# Tuning a minibinder against a 2Fe-2S iron-sulfur cluster-binding protein

The target is a 2Fe-2S iron-sulfur cluster-binding protein from Oscillatoriales.

Target sequence: MVLAKSGKEIAGNSGESILELVERAGVELPSSCRGGNCGTCKQQLLEGNVEYDSELPALSVSERQQGIILACSARPVGKVVIDA

Starting binder sequence: PLSEREARRMFRRFLRIARRRRLTPITANFIYQEMRMFVRRRMREEPGLTAREYLREFLEYARAEEFTEENMRAARRIVRDLLQ

Here is the predicted structure of the unmutated complex.
Amino acid sequence: MVLAKSGKEIAGNSGESILELVERAGVELPSSCRGGNCGTCKQQLLEGNVEYDSELPALSVSERQQGIILACSARPVGKVVIDA
Amino acid sequence: PLSEREARRMFRRFLRIARRRRLTPITANFIYQEMRMFVRRRMREEPGLTAREYLREFLEYARAEEFTEENMRAARRIVRDLLQ
Repeated sequence: MVLAKSGKEIAGNSGESILELVERAGVELPSSCRGGNCGTCKQQLLEGNVEYDSELPALSVSERQQGIILACSARPVGKVVIDA
Repeated sequence: PLSEREARRMFRRFLRIARRRRLTPITANFIYQEMRMFVRRRMREEPGLTAREYLREFLEYARAEEFTEENMRAARRIVRDLLQ
């Protein structure tokens, strides 16, 4: 996958979530580590597809239509680019 | 009736159709996520339907969820292509 703002390219071939891939590569998304999880989890998709294991993410239909994904649960399908 | 193997084949075919029709990445990802999760849930709840029946239900769901006109048009077009 590709992080568009940093230009980093991260390889992922397993069923790892986007957040797991980023963290395994040593990249930390901006967040407050002490209590807020939702801000780091929401990411803007720019290219590619993602999928979720069982249920659609807890996002509004409007947010999903805008391309907002939950990085903590979304898994990339092929090459993915997010605005990070 | 639609099997899980046939459903996976249909979802892969979706990705080819979206590229061929040059849907924007955000539109393609949104519809892919929604269709895949909807069809898989319905297959668990009520097995034994055809692809046509599940996809018809998906379009009703899309209307009820108030997909944008652009997304609704794209969803209808892709369903038509999948059923050819």

Every structure and binding outcome described here is a computational prediction, not a measurement.

## 1. Variant I26R

The substitution I26R, in binder helix 2, is predicted to diminish binding, so the starting design remains the incumbent, the best design so far. Ile26 rests against the target's Gln66 and Gly67, whereas the arginine variant cannot be placed on the target with confidence. A long, charged side chain probably fits poorly where a compact hydrophobic one lies close to the target's backbone.

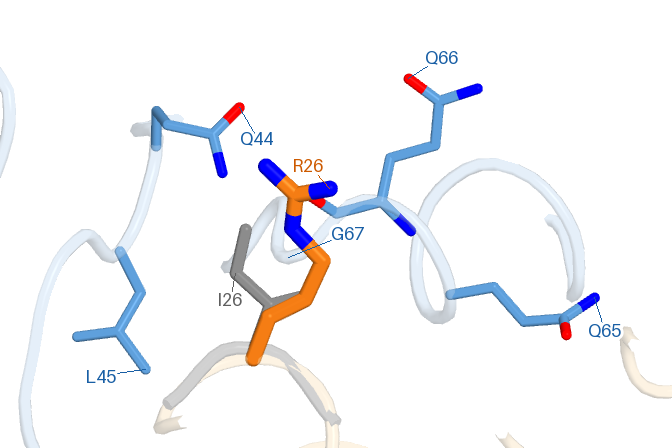
I26R near target Leu45, Gln66 and Gly67, with the old side chain gray, the new one orange and target residues blue. Only one of the repeated predictions is pictured each time, with dashes for its possible hydrogen bonds; only those that persist from model to model count as bonds in the text.

## 2. Variant P25L, Y32L, M37Y

Together, P25L, Y32L and M37Y in helix 2 give a poorer predicted binder and are dropped. In the incumbent, Pro25 touches target Glu47, Tyr32 packs against and hydrogen-bonds to target Glu51, and Met37 lies along target Ser54, Glu55 and Leu56. The variant yields no reliable bound structure. Leucine cannot supply tyrosine's hydrogen bond, but any of the three substitutions could be responsible.

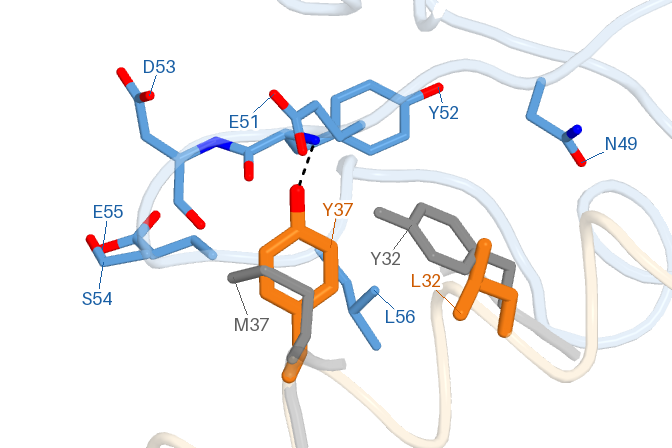
M37Y and Y32L beside the target loop that includes Glu51, Ser54, Glu55 and Leu56.

## 3. Variant E65V

E65V, in helix 3, leaves predicted binding about the same and is not kept. Glu65 only grazes target Val61, while valine packs against it. Pairing two hydrophobic side chains is chemically reasonable, yet this added contact brings no evident gain.

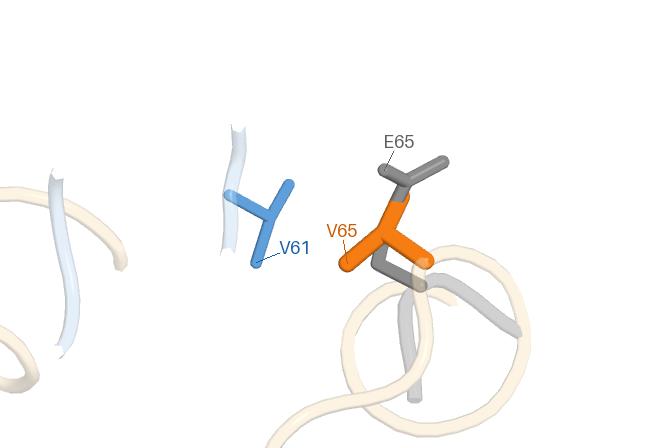
E65V next to target Val61.

## 4. Variant Q33V

Q33V, in helix 2, is computed to be favorable, and this variant becomes the incumbent. Both glutamine and valine pack against target Val50 and Tyr52, so a smaller side chain may simply fit this spot better. Nearby contacts shift too. Binder Phe30 reaches target Val61, binder Arg40 trades a hydrogen bond to the backbone of target Asp53 for a salt bridge with that residue, and binder Met37 leaves target Ser54 and Glu55.

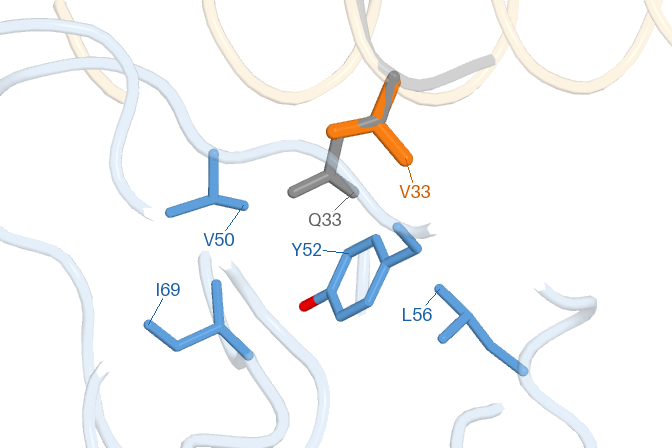
Q33V among target Val50, Tyr52, Leu56 and Ile69.

## 5. Variant R36W

With R36W in helix 2, the design underperforms the incumbent in silico, so arginine stays. Although close to the positive charge of target Arg75, Arg36 forms a salt bridge with target Glu51 and a hydrogen bond to the backbone of target Tyr52. Tryptophan keeps only the packing against Glu51. The lost polar bonds are a plausible cost in this background, and binder Phe30 and Arg40 also give up their newly gained contacts.

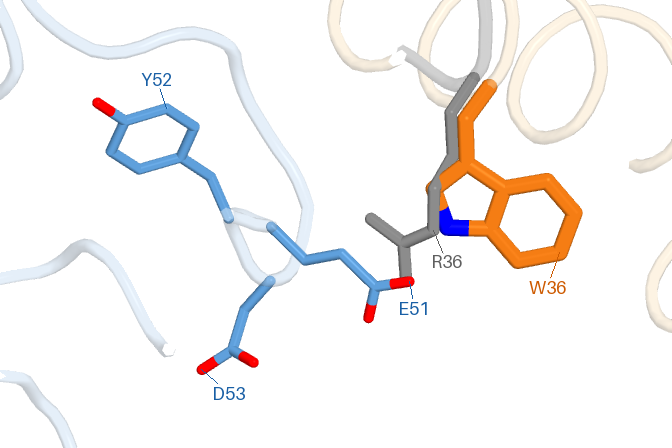
R36W alongside target Glu51, Tyr52 and Asp53.

## 6. Variant N29D

N29D, in helix 2, is predicted to diminish binding sharply and is rejected. Asn29 sits against target Leu45 and Asn49 and hydrogen-bonds to the backbone of target Val50. With aspartate, no dependable binding mode emerges. Aspartate has nearly the same shape, but it is negatively charged and its side chain cannot donate a hydrogen bond. The site probably needs the neutral amide.

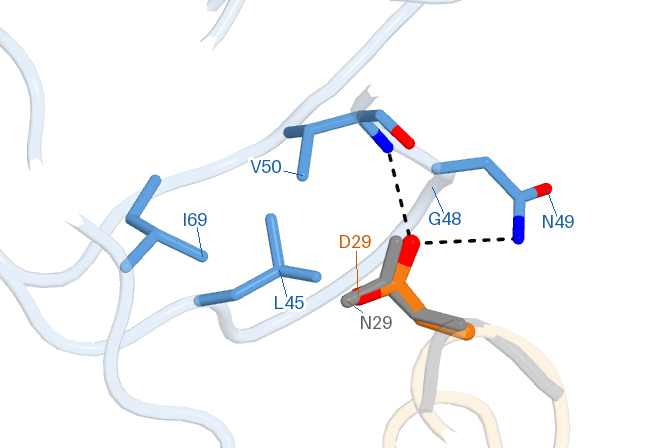
N29D with target Leu45, Asn49 and Val50.

## 7. Variant A28S, E34D, R36M

Combining A28S, E34D and R36M in helix 2 is computed to be roughly neutral, and the incumbent stands. Ser28 hydrogen-bonds to target Asn49, which alanine scarcely reached, and Asp34 preserves glutamate's salt bridge with target Arg64. Met36 still packs against target Glu51 but lacks arginine's salt bridge there and its bond to the backbone of target Tyr52. Gains and losses may cancel, though this variant cannot separate them.

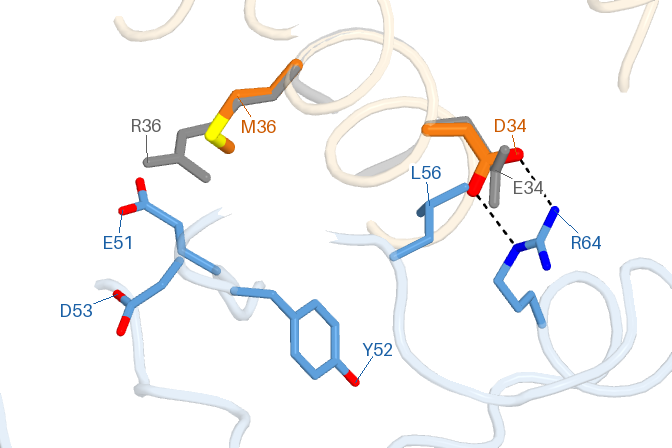
R36M and E34D with target Glu51, Tyr52 and Arg64.

## 8. Variant L15N

L15N, in helix 1, makes a poorer predicted binder and is discarded. Leucine packs against target Asn49, and asparagine hydrogen-bonds to it instead. Meanwhile, binder Tyr32 loses both its packing and its hydrogen bond with target Glu51, and binder Pro25 leaves target Glu47. Leucine's hydrophobic bulk may help position helix 2, a role the new hydrogen bond would not replace.

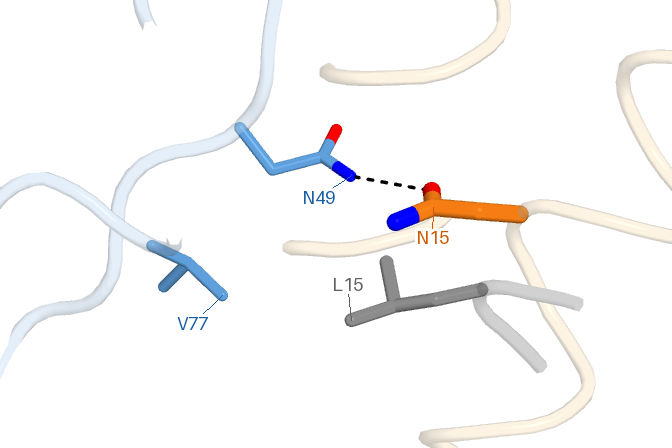
L15N near target Asn49 and Val77.

## 9. Variant E69R

The charge reversal E69R, in helix 4, performs on a par with the incumbent in silico and is not adopted. Neither side chain makes a lasting contact with the target, which probably explains the indifference. The contact between binder Pro25 and target Glu47 disappears at no apparent cost.

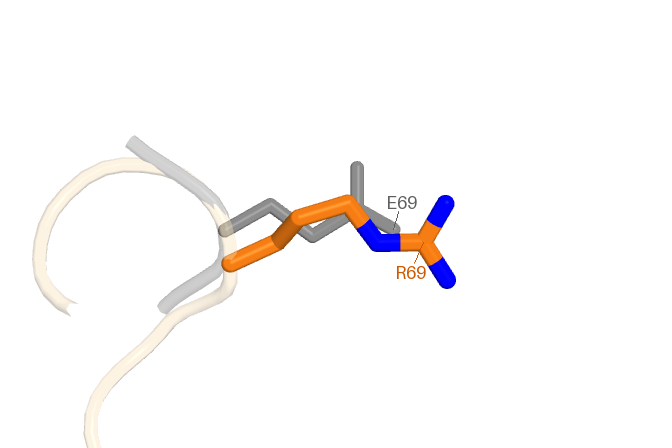
E69R, with no target residue close enough to be drawn.

## 10. Variant A28T, N29T, R40N

The helix 2 combination A28T, N29T and R40N is computed to be strongly unfavorable, and none of it carries forward. Thr28, like alanine, hardly meets target Asn49. Thr29 still touches target Leu45 but hydrogen-bonds to target Asn49 and the Gly48 backbone instead of the Val50 backbone. Asn40 loses arginine's salt bridge with target Asp53, and binder Tyr32 loses its hydrogen bond to target Glu51. Given the N29D result, position 29 is a likely contributor, but its effect is not isolated here.

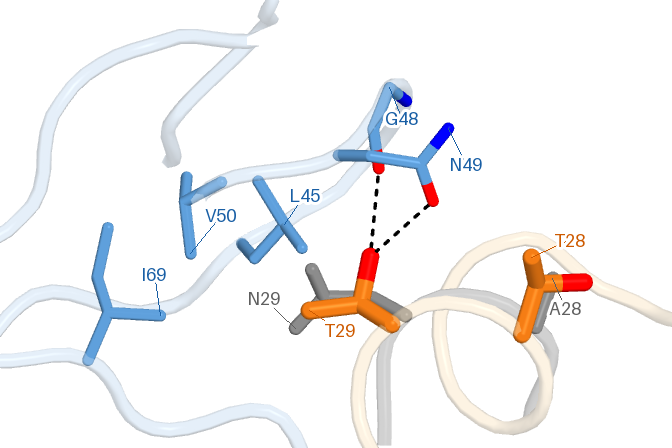
N29T and A28T beside target Leu45, Gly48, Asn49 and Val50.

## 11. Variant A28Y

A28Y underperforms in silico, so the incumbent keeps its alanine. Despite its size, tyrosine only brushes target Asn49, just as alanine does. Elsewhere on helix 2, Ile26 loses target Gln66 and Phe30 loses target Val61. The bulky ring may disturb how the helix sits while adding no useful contact.

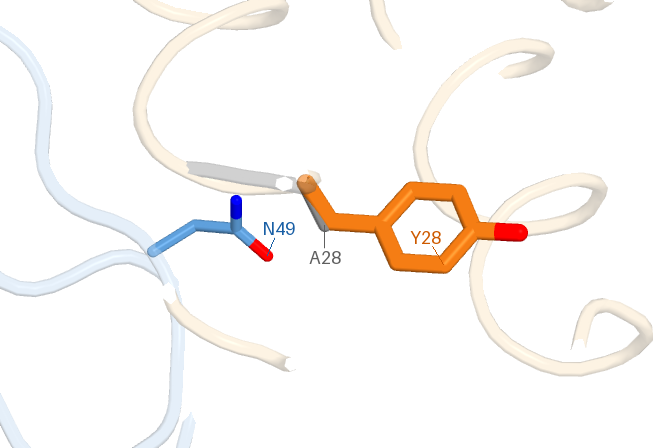
A28Y next to target Asn49.

## 12. Variant F30L, E65L, F67I

F30L in helix 2, E65L in helix 3 and F67I in the following loop are together predicted to diminish binding, and the set is dropped. Phe30 spans Val61, Arg64 and Gln65 on a target helix, while leucine reaches only Arg64 and Gln65. Binder Leu65 remains at the margin of Val61, and Ile67 makes fuller contact with target Gln65 than Phe67 did. Losing the broad aromatic face at position 30 could be the cost, although the other substitutions may share in it.

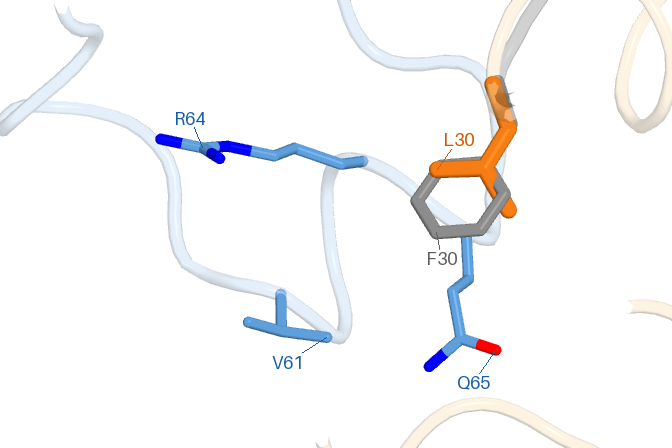
F30L against target Val61, Arg64 and Gln65.

## 13. Variant E34D

On its own, E34D is predicted to boost binding, and it joins Q33V in the incumbent. Both acids form a salt bridge with target Arg64, but aspartate is shorter by a methylene group and may let helix 2 settle more comfortably. Binder Met37 regains target Ser54 and Glu55, and binder Arg40 returns from its salt bridge to a backbone hydrogen bond with target Asp53. This result suggests that the accompanying substitutions in variant 7 masked a benefit.

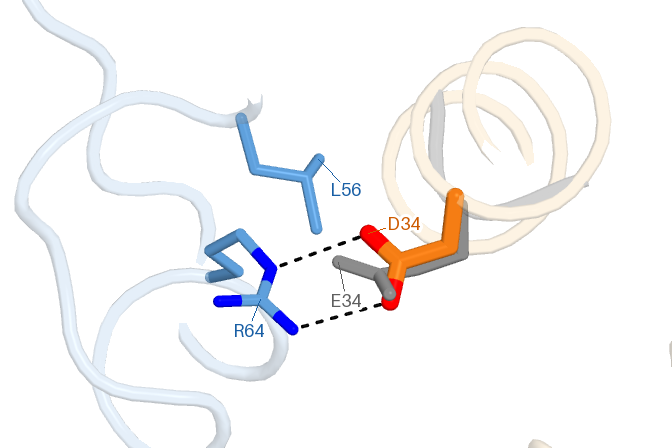
E34D with target Leu56 and Arg64.

## 14. Variant A28G, V33S, R36W

The variant carrying A28G, V33S and R36W outperforms the incumbent in silico and takes its place. Gly28 stays at the fringe of target Asn49, and Ser33 keeps valine's packing against target Val50 and Tyr52. Trp36 packs against target Glu51, retains the hydrogen bond to the Tyr52 backbone and adds one to target Asp53. It also removes the positive charge near target Arg75. Binder Arg8 takes over the salt bridge with Glu51, while binder Asp34 packs against target Arg64 and binder Tyr61 hydrogen-bonds to it.

R36W alone was computed to be unfavorable in variant 5, where tryptophan made no hydrogen bonds to the target. Smaller neighbors, including the already present Asp34, may now allow a better fit. The credit belongs to the combination.

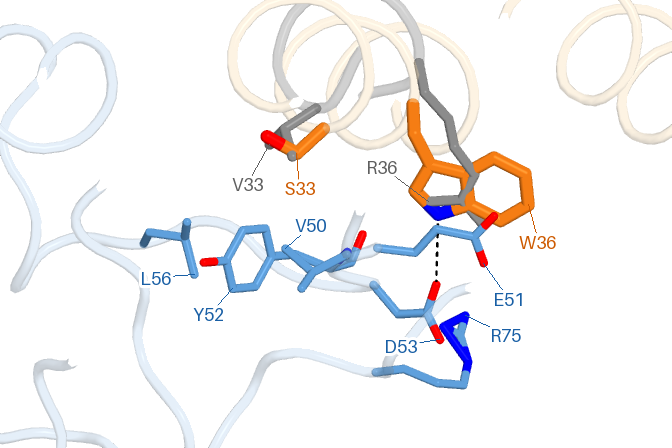
R36W and V33S among target Val50, Glu51, Tyr52, Asp53 and Arg75.

## 15. Variant N29V

N29V is computed to be unfavorable, and Asn29 is retained. Valine keeps the contact with target Leu45, but loses the packing against target Asn49 and cannot hydrogen-bond to the backbone of target Val50. Binder Leu15 also leaves Asn49, and binder Trp36 loses its bond to target Asp53. Together with the aspartate and threonine variants, this suggests that asparagine's amide anchors helix 2 to the target loop.

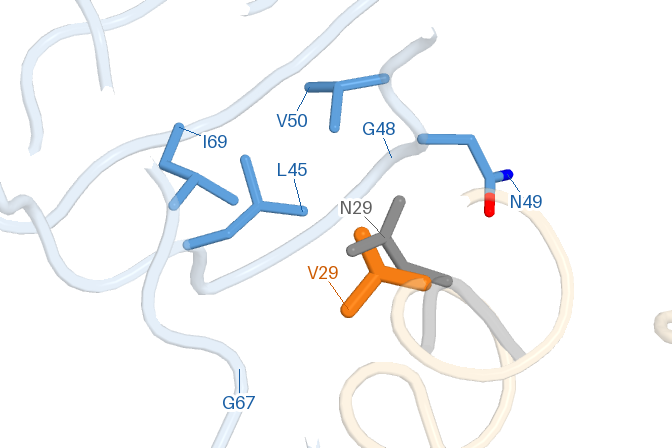
N29V near target Leu45, Asn49 and Val50.

## 16. Variant I26V

I26V makes little difference to predicted binding, so isoleucine stays. Valine rests against target Gln66 and Gly67 just as isoleucine does. Set beside I26R, this suggests that the position suits a compact, branched hydrophobic residue and can spare a methyl group.

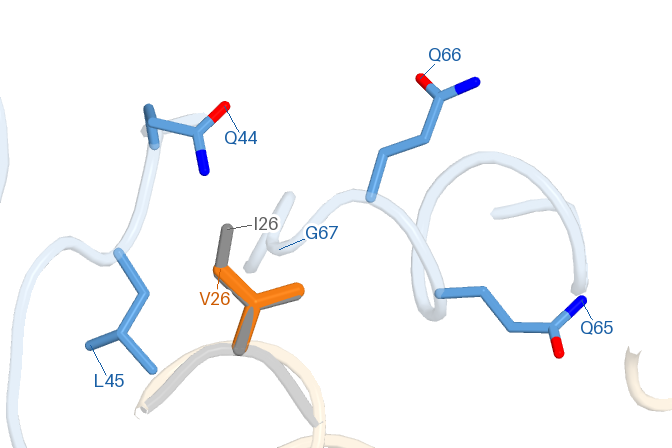
I26V beside target Leu45, Gln66 and Gly67.

## 17. Variant R52E

R52E, in helix 3, is computed to be essentially neutral and is not carried forward. Neither arginine nor glutamate engages the target consistently. As with E69R, reversing a charge outside the interface appears to matter little.

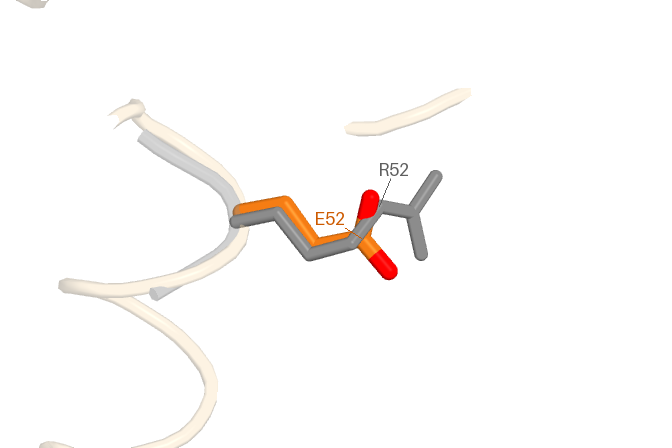
R52E, with no target residue near enough to appear.

## 18. Variant Y32F

Y32F, in helix 2, yields a poorer predicted binder, and the incumbent holds. Tyr32 packs against target Asn49, Glu51 and Val77 and hydrogen-bonds to Glu51. Phenylalanine, lacking the hydroxyl, loses Glu51 altogether and touches target Val50 instead. Binder Trp36 redirects its hydrogen bonding from target Tyr52 and Asp53 to Glu51, and binder Met37 loses target Leu56. The hydroxyl seems to organize this network, and new bonds from binder Arg40 to Tyr52 and Asp53 apparently do not compensate.

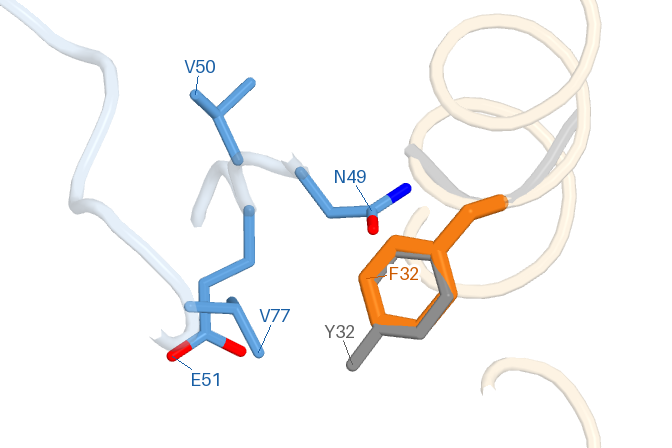
Y32F with target Asn49, Val50, Glu51 and Val77.

## The final design

The best design overall is variant 14, which differs from the start by A28G, Q33S, E34D and R36W. It is a far better predicted binder than the starting design, and its interface is modelled with confidence.

Final binder sequence: PLSEREARRMFRRFLRIARRRRLTPITGNFIYSDMWMFVRRRMREEPGLTAREYLREFLEYARAEEFTEENMRAARRIVRDLLQ

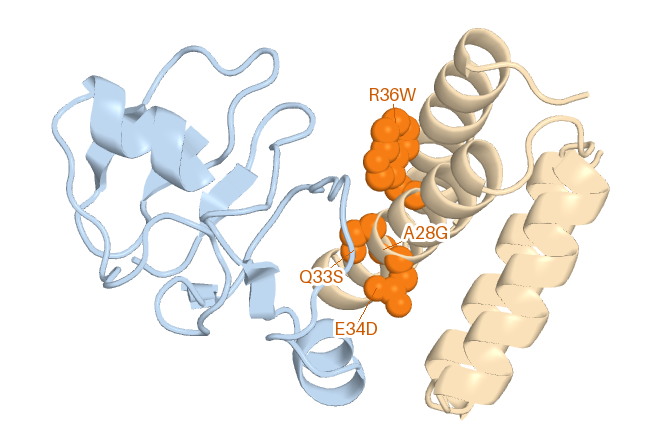
The final complex, with the target pale blue, the binder pale orange and the side chains that differ from the start as orange spheres.

## What this target wants from a binder

The predictions favor a binder whose helix 2 lies along the target loop from Asn49 to Leu56 and offers it well-placed hydrogen bonds. The clearest preferences are for asparagine at binder position 29, bonded to the backbone of target Val50, and tyrosine at 32, bonded to target Glu51. Leucine at 15 and isoleucine or valine at 26 provide flanking packing, and binder Met37 covers target Ser54 to Leu56. In the final model, binder Arg8 and Arg41 pair with target Glu51 and Glu55, and binder Arg44 bonds to the backbone of target Asp53.

Against the target helix bearing Val61, Arg64 and Gln65, the predictions favor aspartate over glutamate at binder position 34 and, less certainly, phenylalanine at 30. Binder Tyr61, Glu65, Phe67, Thr68 and Asn71 complete this patch.

Small side chains are favored at binder positions 28 and 33. Position 36 does best with a residue that hydrogen-bonds to the target loop: arginine, or tryptophan in the company of Gly28, Ser33 and Asp34.

The predictions argue against replacing the binder's Asn29, removing its Tyr32 hydroxyl, or placing arginine at 26, asparagine at 15 or a bulky ring at 28. Charge reversals away from the interface, at binder positions 52 and 69, offer no computed benefit.